# Varying a nanobody against cytochrome c

The target is a class I cytochrome c from Pseudomonadota.

Target sequence: MTKGHRALLAAAAAAMLSLPGLAQAGCASGDFTAAQAATGQTLYDANCAACHMTNLSGGSGPALGGAKFKSYLEFTKITGAQLLAFIKSQMPYQAPGSLKSAEYDAIFAHILQQNGYPSGSTKLDAETASCIKMLPYPGKS

Starting nanobody, numbered sequentially along the chain: QLQLVESGGGLVQAGGSMRLSCAASRNIFFFEVGWHRQAPGKQRELVAKILLSVIEYADSVKGRFTISRDNTKNTVYLQMNSLKVEDTAVYYCAARLFLWKKEYWGQGTQVTVSS

Here is the predicted structure of the unmutated complex.
């Protein structure tokens, strides 16, 4: 006669699977398709390279790759969705918004590819651009 | 082309408050927008600037001035509190796309702080 004084919290063994953070629905691996980037290279060369150079190094417009671009990303914290929206609304500088939406998507895919962002099966568009993480910067400084 | 129009200047007693507005003729969300001032006989100086979420202030105005943006109105504000006689200047709004050379300027608005 005397029960031990231990309130063992009976484990509510709710076996809650504590899963590590899974990728959110709608955010697949890769930021664009290789086909988009190939189309984007042609469009970039025709519409963007006069100011930004074919190698993205910048000229009359800012660099879109390398250390200067990395510094821009780190300073502004701009998201992939914001940068795509910027390009669509402000570029080409002489005729802002003059391209089709899918053409801007392809141009952005080219820029991403040239900076070392991963391609995959996801077709880049305004909706999937929310999945693009510009930082950490994957390319060489 | 980008046009900037400043407003809200005038005469104010020291210790008072005033809000300046910079209305832009187009969307300026991706522009670096700054307030500058030029007192009589002085060089123009940066007061505050905003780019996306990044804000910078001159040391002389920290804690007294606040820059803000309303993108639905294409307008940038400068709230000036605890005004001093040395804040007397013409205040200018300037904007540019980040890293581009072309900079757009307004005509300025006079702020006069009396003792």
């Amino acid at each position: 006669m005397t029960k031990g004084h231990r309130a063992l919290l009976a484990a509510a063994a709710a076996a809650m699977l504590s899963l590590p953070g899974l990728a959110q629905a709608g955010c697949a691996s890769g930021d664009f398709t290789a086909a988009q980037a190939a189309t984007g290279q042609t469009l970039y060369d025709a519409n963007c390279a006069a100011c930004h150079m074919t190698n993205l190094s910048g000229g009359s417009g800012p660099a879109l790759g390398g250390a200067k671009f990395k510094s821009y990303l780190e300073f502004t914290k701009i998201t992939g969705a914001q940068l795509l929206a910027f390009i669509k609304s402000q570029m080409p500088y002489q005729a802002p918004g003059s391209l089709k939406s899918a053409e801007y998507d392809a141009i952005f895919a080219h820029i991403l590819q040239q900076n070392g962002y991963p391609s995959g099966s996801t077709k880049l568009d305004a909706e999937t651009a929310s999945c693009i993480k510009m930082l950490p910067y994957p390319g060489k400084s | 082309q980008l046009q900037l129009v400043e407003s809200g200047g005038g005469l104010v007693q020291a210790g008072g408050s005033m809000r300046l507005s910079c209305a832009a003729s187009r969307n300026i969300f991706f522009f670096e927008v700054g307030w500058h001032r030029q007192a009589p006989g002085k060089q123009r100086e940066l007061v505050a600037k905003i780019l996306l979420s990044v804000i910078e202030y001159a040391d002389s105005v920290k804690g007294r001035f606040t820059i803000s943006r309303d993108n639905t109105k294409n307008t940038v504000y400068l709230q000036m509190n605890s005004l001093k006689v040395e804040d007397t200047a013409v205040y200018y709004c300037a904007a540019r796309l980040f890293l581009w050379k072309k900079e757009y300027w307004g005509q300025g608005t006079q702020v006069t702080v009396s003792s």

All the structures and outcomes described here are computed predictions, and none is an experimental measurement.

## 1. Ser53Pro

The first design makes the change Ser53Pro in the nanobody's CDR2 loop, and it comes out behind the starting sequence in the prediction. Ser53 only grazes the target's Thr76, yet with proline in its place the nanobody can no longer be positioned reliably on the target.

Proline restricts the backbone and removes its amide hydrogen, so the cost may lie in the shape of the loop. The starting sequence remains the working design, the one on which the next change is made.

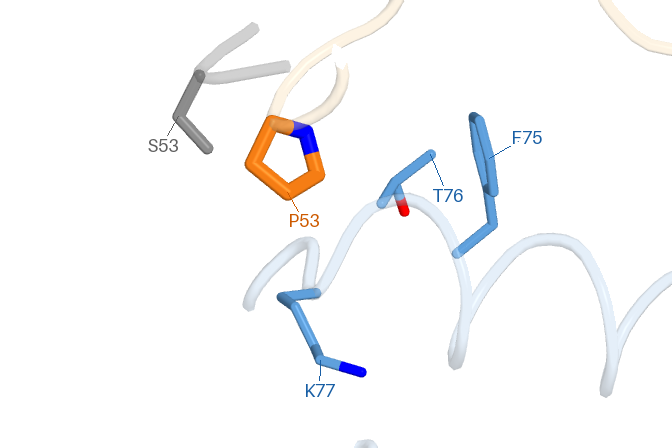
Ser53Pro, with the old side chain in gray, the new one in orange and the target's Phe75, Thr76 and Lys77 in blue. Only one of the repeated predictions is pictured each time, with dashes for its possible hydrogen bonds; the description keeps to bonds found in a majority of the models.

## 2. Phe31Ser

Phe31Ser, in CDR1, comes out about level with the working design. The phenylalanine makes only glancing contact with the target's Gln90, and serine finds no consistent partner. Elsewhere, the nanobody's Phe98 picks up the target's Leu83, while its Leu97 loses the target's Phe86.

Since a large ring can give way to a small polar group with little effect, the ring seems to contribute little in this setting. The change is not carried forward.

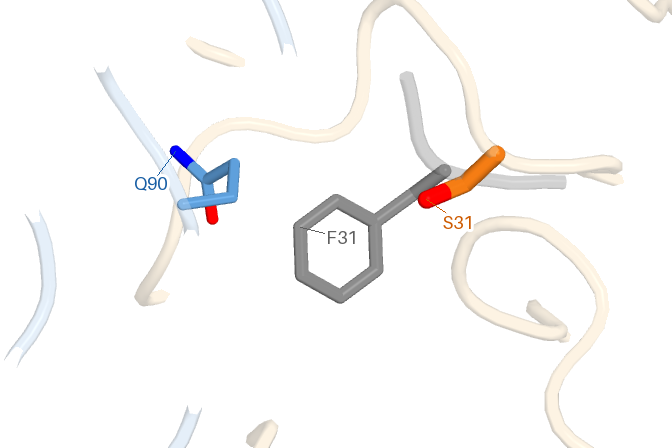
Phe31Ser, shown with Gln90 of the target.

## 3. Phe98Leu

With Phe98Leu in CDR3, the prediction is again roughly a tie. Phe98 rests against Tyr72 and Thr76 on a target helix. Leucine keeps the contact with Tyr72 and trades Thr76 for the target's Phe86.

This patch apparently accepts a smaller hydrophobic side chain, with the new contact perhaps making up for the old one. The working design keeps Phe98.

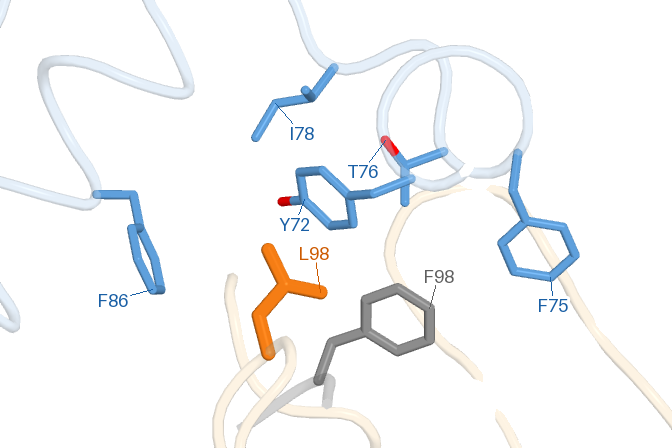
Phe98Leu among target residues Tyr72, Phe75, Thr76, Ile78 and Phe86.

## 4. Leu52Phe

The CDR2 change Leu52Phe lands behind the working design in the prediction. Leu52 nestles against the target's Thr76 and Ile78, whose methyl groups are natural partners for an aliphatic side chain. With phenylalanine, no dependable arrangement of the complex emerges.

Both residues are hydrophobic, which points to size or shape as the problem: a broad, rigid ring may not fit where leucine does. Leu52 stays.

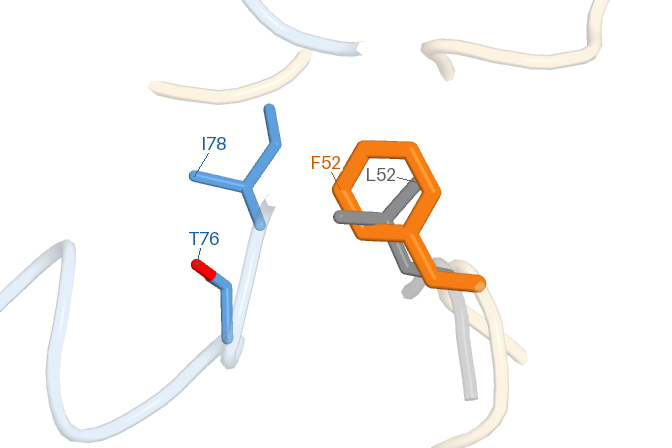
Leu52Phe beside the target's Thr76 and Ile78.

## 5. Phe30Gln

Phe30Gln, in CDR1, also comes out behind. In the working design, Phe30 lies along a target helix, touching Gln82, Ala85 and Phe86. The glutamine version has no trustworthy placement from which to read new contacts.

One plausible reading is that glutamine still takes up room but offers a polar amide to the nonpolar surface of Ala85 and Phe86. The change is dropped.

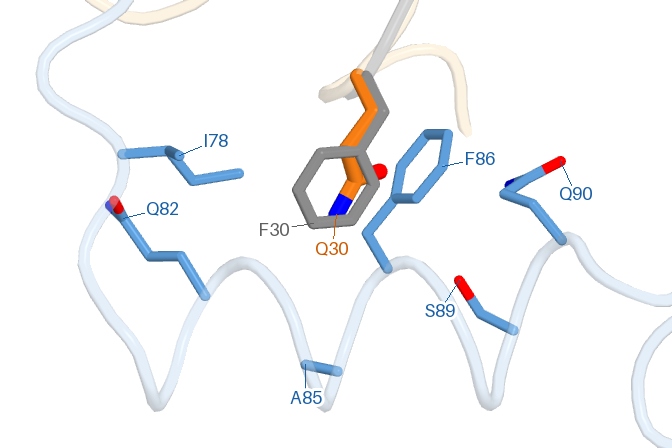
Phe30Gln with target residues Ile78, Gln82, Ala85, Phe86, Ser89 and Gln90.

## 6. Phe98Tyr

Phe98Tyr adds a hydroxyl to a CDR3 ring, and this design comes out ahead in the prediction. The ring stays against the target's Tyr72 and now meets Phe75 in place of Thr76. Nearby, the nanobody's Trp100 gains contact with the target's His52.

No hydrogen bond to the target appears for the new hydroxyl. The benefit may instead come from seating the ring among aromatic neighbors, along with a small adjustment of the loop. Tyr98 becomes part of the working design.

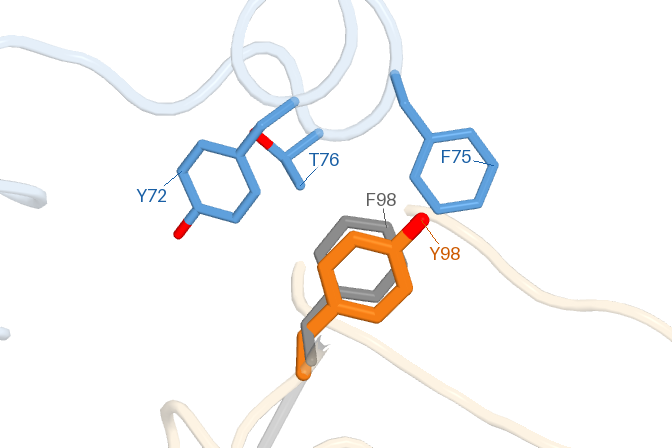
Phe98Tyr next to the target's Tyr72, Phe75 and Thr76.

## 7. Trp100Phe

Shrinking another CDR3 ring with Trp100Phe puts the design behind the new working design. Trp100 spreads across the target's His52 and its loop residues Gly61, Pro62, Met91 and Tyr93. Once it becomes phenylalanine, the prediction is unsure where the nanobody sits.

Aromatic character alone does not seem to be enough here. Tryptophan's fused rings probably cover a stretch of surface that a single ring cannot span, and Trp100 is retained.

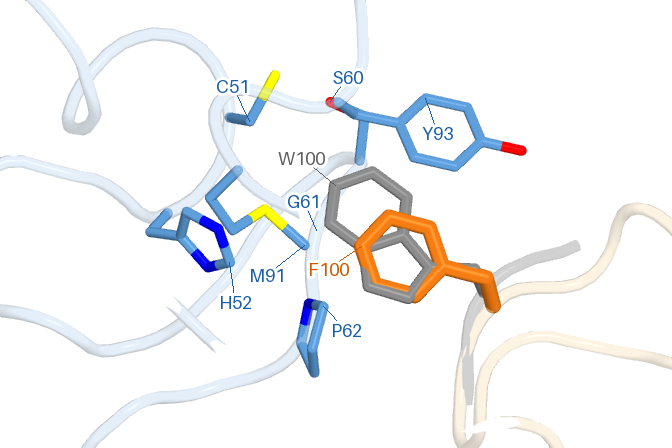
Trp100Phe with target residues including His52, Gly61, Pro62, Met91 and Tyr93.

## 8. Lys102Ile

Lys102Ile, further along CDR3, comes out behind in the prediction. The lysine merely brushes the target's Tyr93, but the isoleucine variant fails to settle into a clear position.

So faint a contact does not explain the result. A branched hydrophobic residue might disturb the loop, or the lost charge might matter. The working design is unchanged.

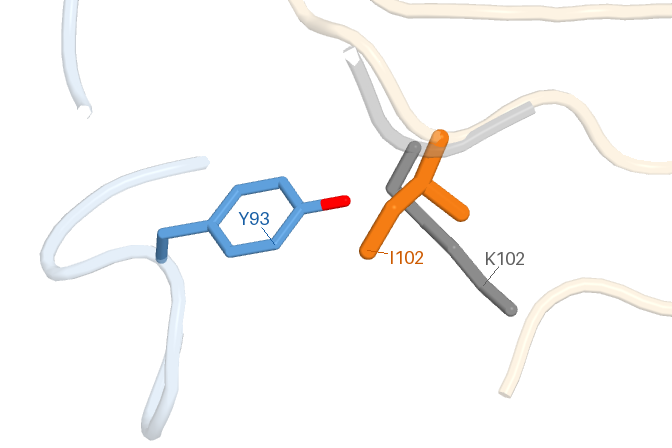
Lys102Ile, drawn with the target's Tyr93.

## 9. Leu99Phe

The prediction puts Leu99Phe, in the middle of CDR3, far behind the working design. Leu99 leans on Pro62 in a target loop, and with phenylalanine the modelled complex is too uncertain to assign contacts.

This position lies between the nanobody's Tyr98 and Trp100, both of which engage the target. A bulkier side chain could unseat those neighbors as well as spoil its own fit, which would account for the size of the loss. Leucine is kept.

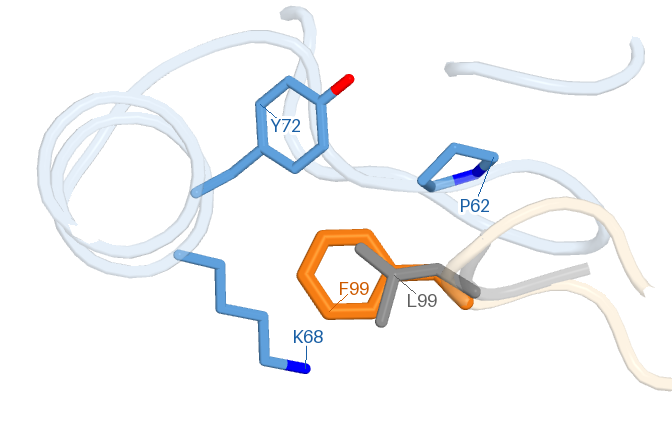
Leu99Phe alongside target residues Pro62, Lys68 and Tyr72.

## 10. Lys102Asn

Lys102Asn places a neutral polar residue in CDR3 and comes out behind. Lysine's light touch on the target's Tyr93 again gives way to a complex with no well-defined geometry.

Because polar asparagine and nonpolar isoleucine both lose ground, added hydrophobicity cannot be the whole story. Each lacks lysine's positive charge and long, flexible chain, and either feature could matter, though the contacts do not say which. Lys102 remains.

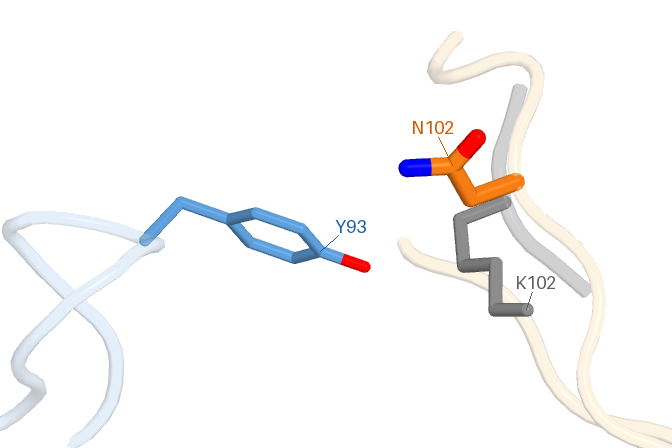
Lys102Asn, shown with Tyr93 of the target.

## 11. Phe30Gly

Phe30Gly removes a CDR1 side chain altogether and comes out ahead in the prediction. In the working design, Phe30 touches the target's Gln82, Ala85, Phe86 and Gln90, whereas glycine just skims Phe86. Its neighbors in the nanobody take over: Phe29 now lies against the target's Ala85 and Phe86, and the backbone of Asn27 forms a hydrogen bond to the target's Gln90.

Glycine's small size and backbone freedom probably let the loop rearrange, so that a different ring covers the same helix. Glutamine removed the ring without offering that freedom, which may be why it fared differently. Gly30 joins Tyr98 in the working design.

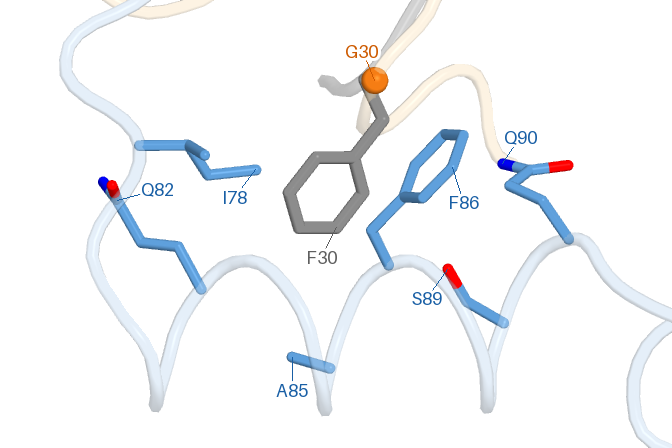
Phe30Gly with the target's Ile78, Gln82, Ala85, Phe86, Ser89 and Gln90.

## 12. Phe31Trp

Next door in CDR1, Phe31Trp moves the design ahead again. With Gly30 in place, Phe31 already sits against the target's Gln90. Tryptophan keeps that contact and adds a hydrogen bond to the same residue, although the nanobody's Trp100 loses touch with the target's His52.

Tryptophan suits a glutamine partner because it offers both a flat face and an NH donor, which phenylalanine lacks. The added bond is a likely source of the gain. Serine, tried while Phe30 was still present, may have been too short to do the same. Trp31 is carried forward.

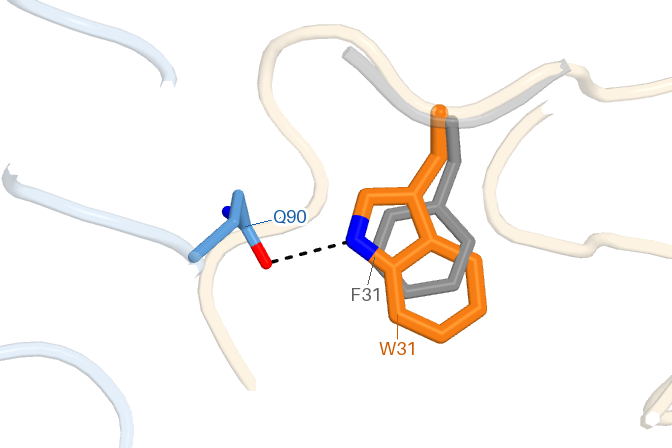
Phe31Trp beside the target's Gln90.

## 13. Leu52Thr

Back in CDR2, Leu52Thr comes out far behind in the prediction. Leucine's contacts with the target's Thr76 and Ile78 disappear, and threonine makes no lasting ones of its own. The loss spreads: the nanobody's Leu51 comes away from the target's Thr76, and its Trp31 no longer lies snugly against the target's Gln90.

Threonine is probably too short and polar for this patch. Taken with the phenylalanine result, that suggests a need for a medium-sized aliphatic residue. The working design keeps Leu52.

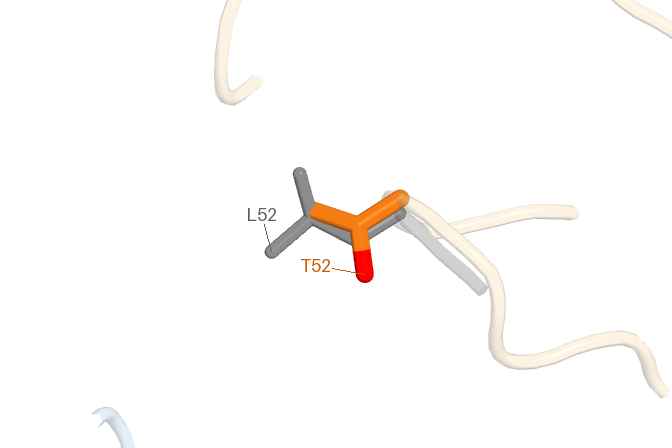
Leu52Thr, with the old nanobody overlaid on the new pose and no target residue near enough to be drawn.

## 14. Leu51Phe

Leu51Phe, also in CDR2, finishes far behind the working design. Leucine rests on the target's Phe75 and Thr76, and phenylalanine touches the same residues, so the contacts leave the drop unexplained.

The ring may fit less comfortably or strain its own loop. Keeping the same partners evidently does not guarantee the same predicted quality, and the change is set aside.

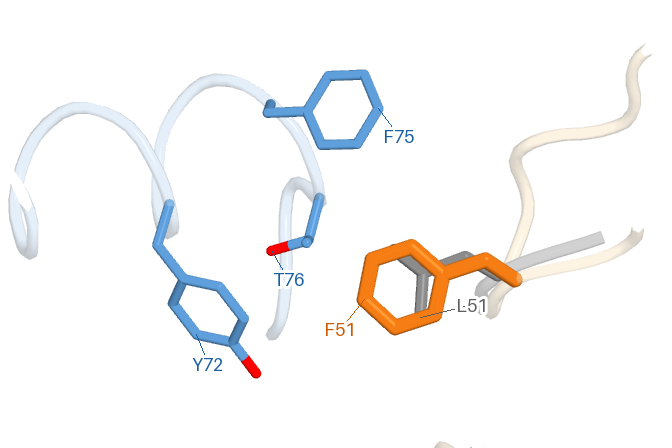
Leu51Phe with target residues Tyr72, Phe75 and Thr76.

## 15. Gly30Val

Gly30Val puts a small branched side chain into CDR1, and the design comes out far behind in the prediction. Valine makes fuller contact with the target's Phe86 than glycine does, but the nanobody shifts on the target. Its Asn27 and Phe29 lose their backbone hydrogen bonds to the target's Gln90, and Phe29 leaves the target's Ala85.

In exchange, the nanobody's Arg26 hydrogen-bonds to the backbone of Gln90 and meets the target's Tyr93, while Asn27 rests against Gln90. These gains apparently do not compensate. Valine's restricted backbone likely prevents the loop shape that glycine allows, and Gly30 stays.

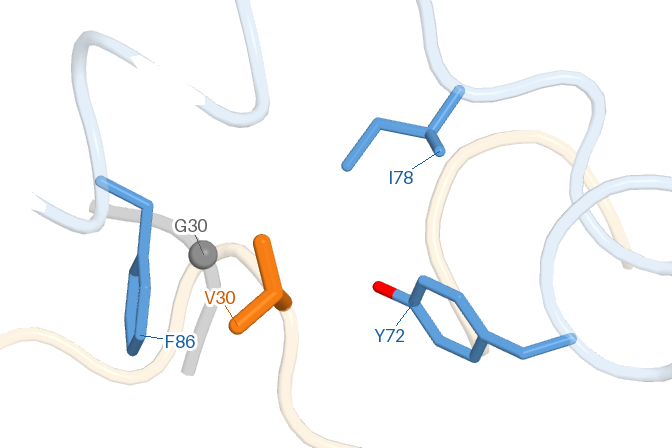
Gly30Val, shown with the target's Tyr72, Ile78 and Phe86.

## The resulting nanobody

The best of the series is design 12, which carries Phe30Gly + Phe31Trp + Phe98Tyr. It comes out far ahead of the starting nanobody in the prediction, and its interface is modelled with moderate confidence.

Final sequence: QLQLVESGGGLVQAGGSMRLSCAASRNIFGWEVGWHRQAPGKQRELVAKILLSVIEYADSVKGRFTISRDNTKNTVYLQMNSLKVEDTAVYYCAARLYLWKKEYWGQGTQVTVSS

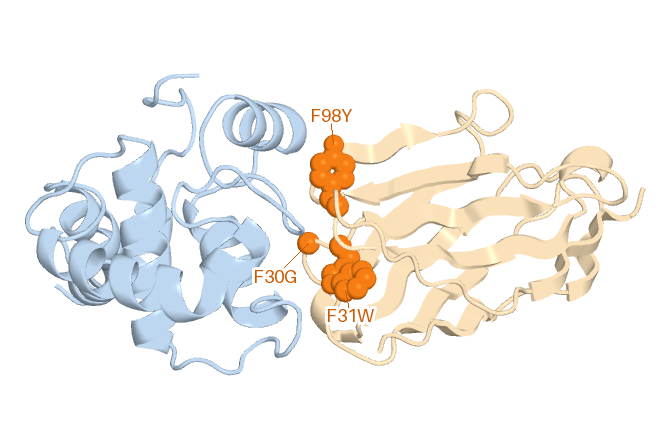
The whole final complex, with the target in pale blue, the nanobody in pale orange and the side chains that differ from the start as orange spheres.

## What this target wants from a binder

The predictions favor a largely hydrophobic interface, with hydrogen bonds gathered on the target's Gln90. CDR1 supplies those bonds through Arg26, Trp31 and the backbones of Asn27 and Phe29. Glycine is preferred at position 30, apparently because it lets Phe29 cover the target's Ala85 and Phe86, and tryptophan is preferred beside it at 31.

In CDR2, the predictions favor leucines at 51 and 52, which join Val54 in covering the target's Phe75, Thr76 and Ile78. In CDR3, they favor tyrosine at 98 against the target's Tyr72 and Phe75, leucine at 99 against its Pro62, and tryptophan at 100 across its Gly61, Pro62, Met91 and Tyr93. The nanobody's Leu97 also lines the interface, though it is never varied, and lysine is preferred at 102 despite scant contact.

The changes to avoid, by these predictions, are phenylalanine in place of the leucines at 51, 52 and 99, a short polar residue at 52, a smaller ring at 100, proline at 53, glutamine or valine at 30, and isoleucine or asparagine at 102. The modelled surface seems to reward side chains of closely matched size, on loops free to bring them into place.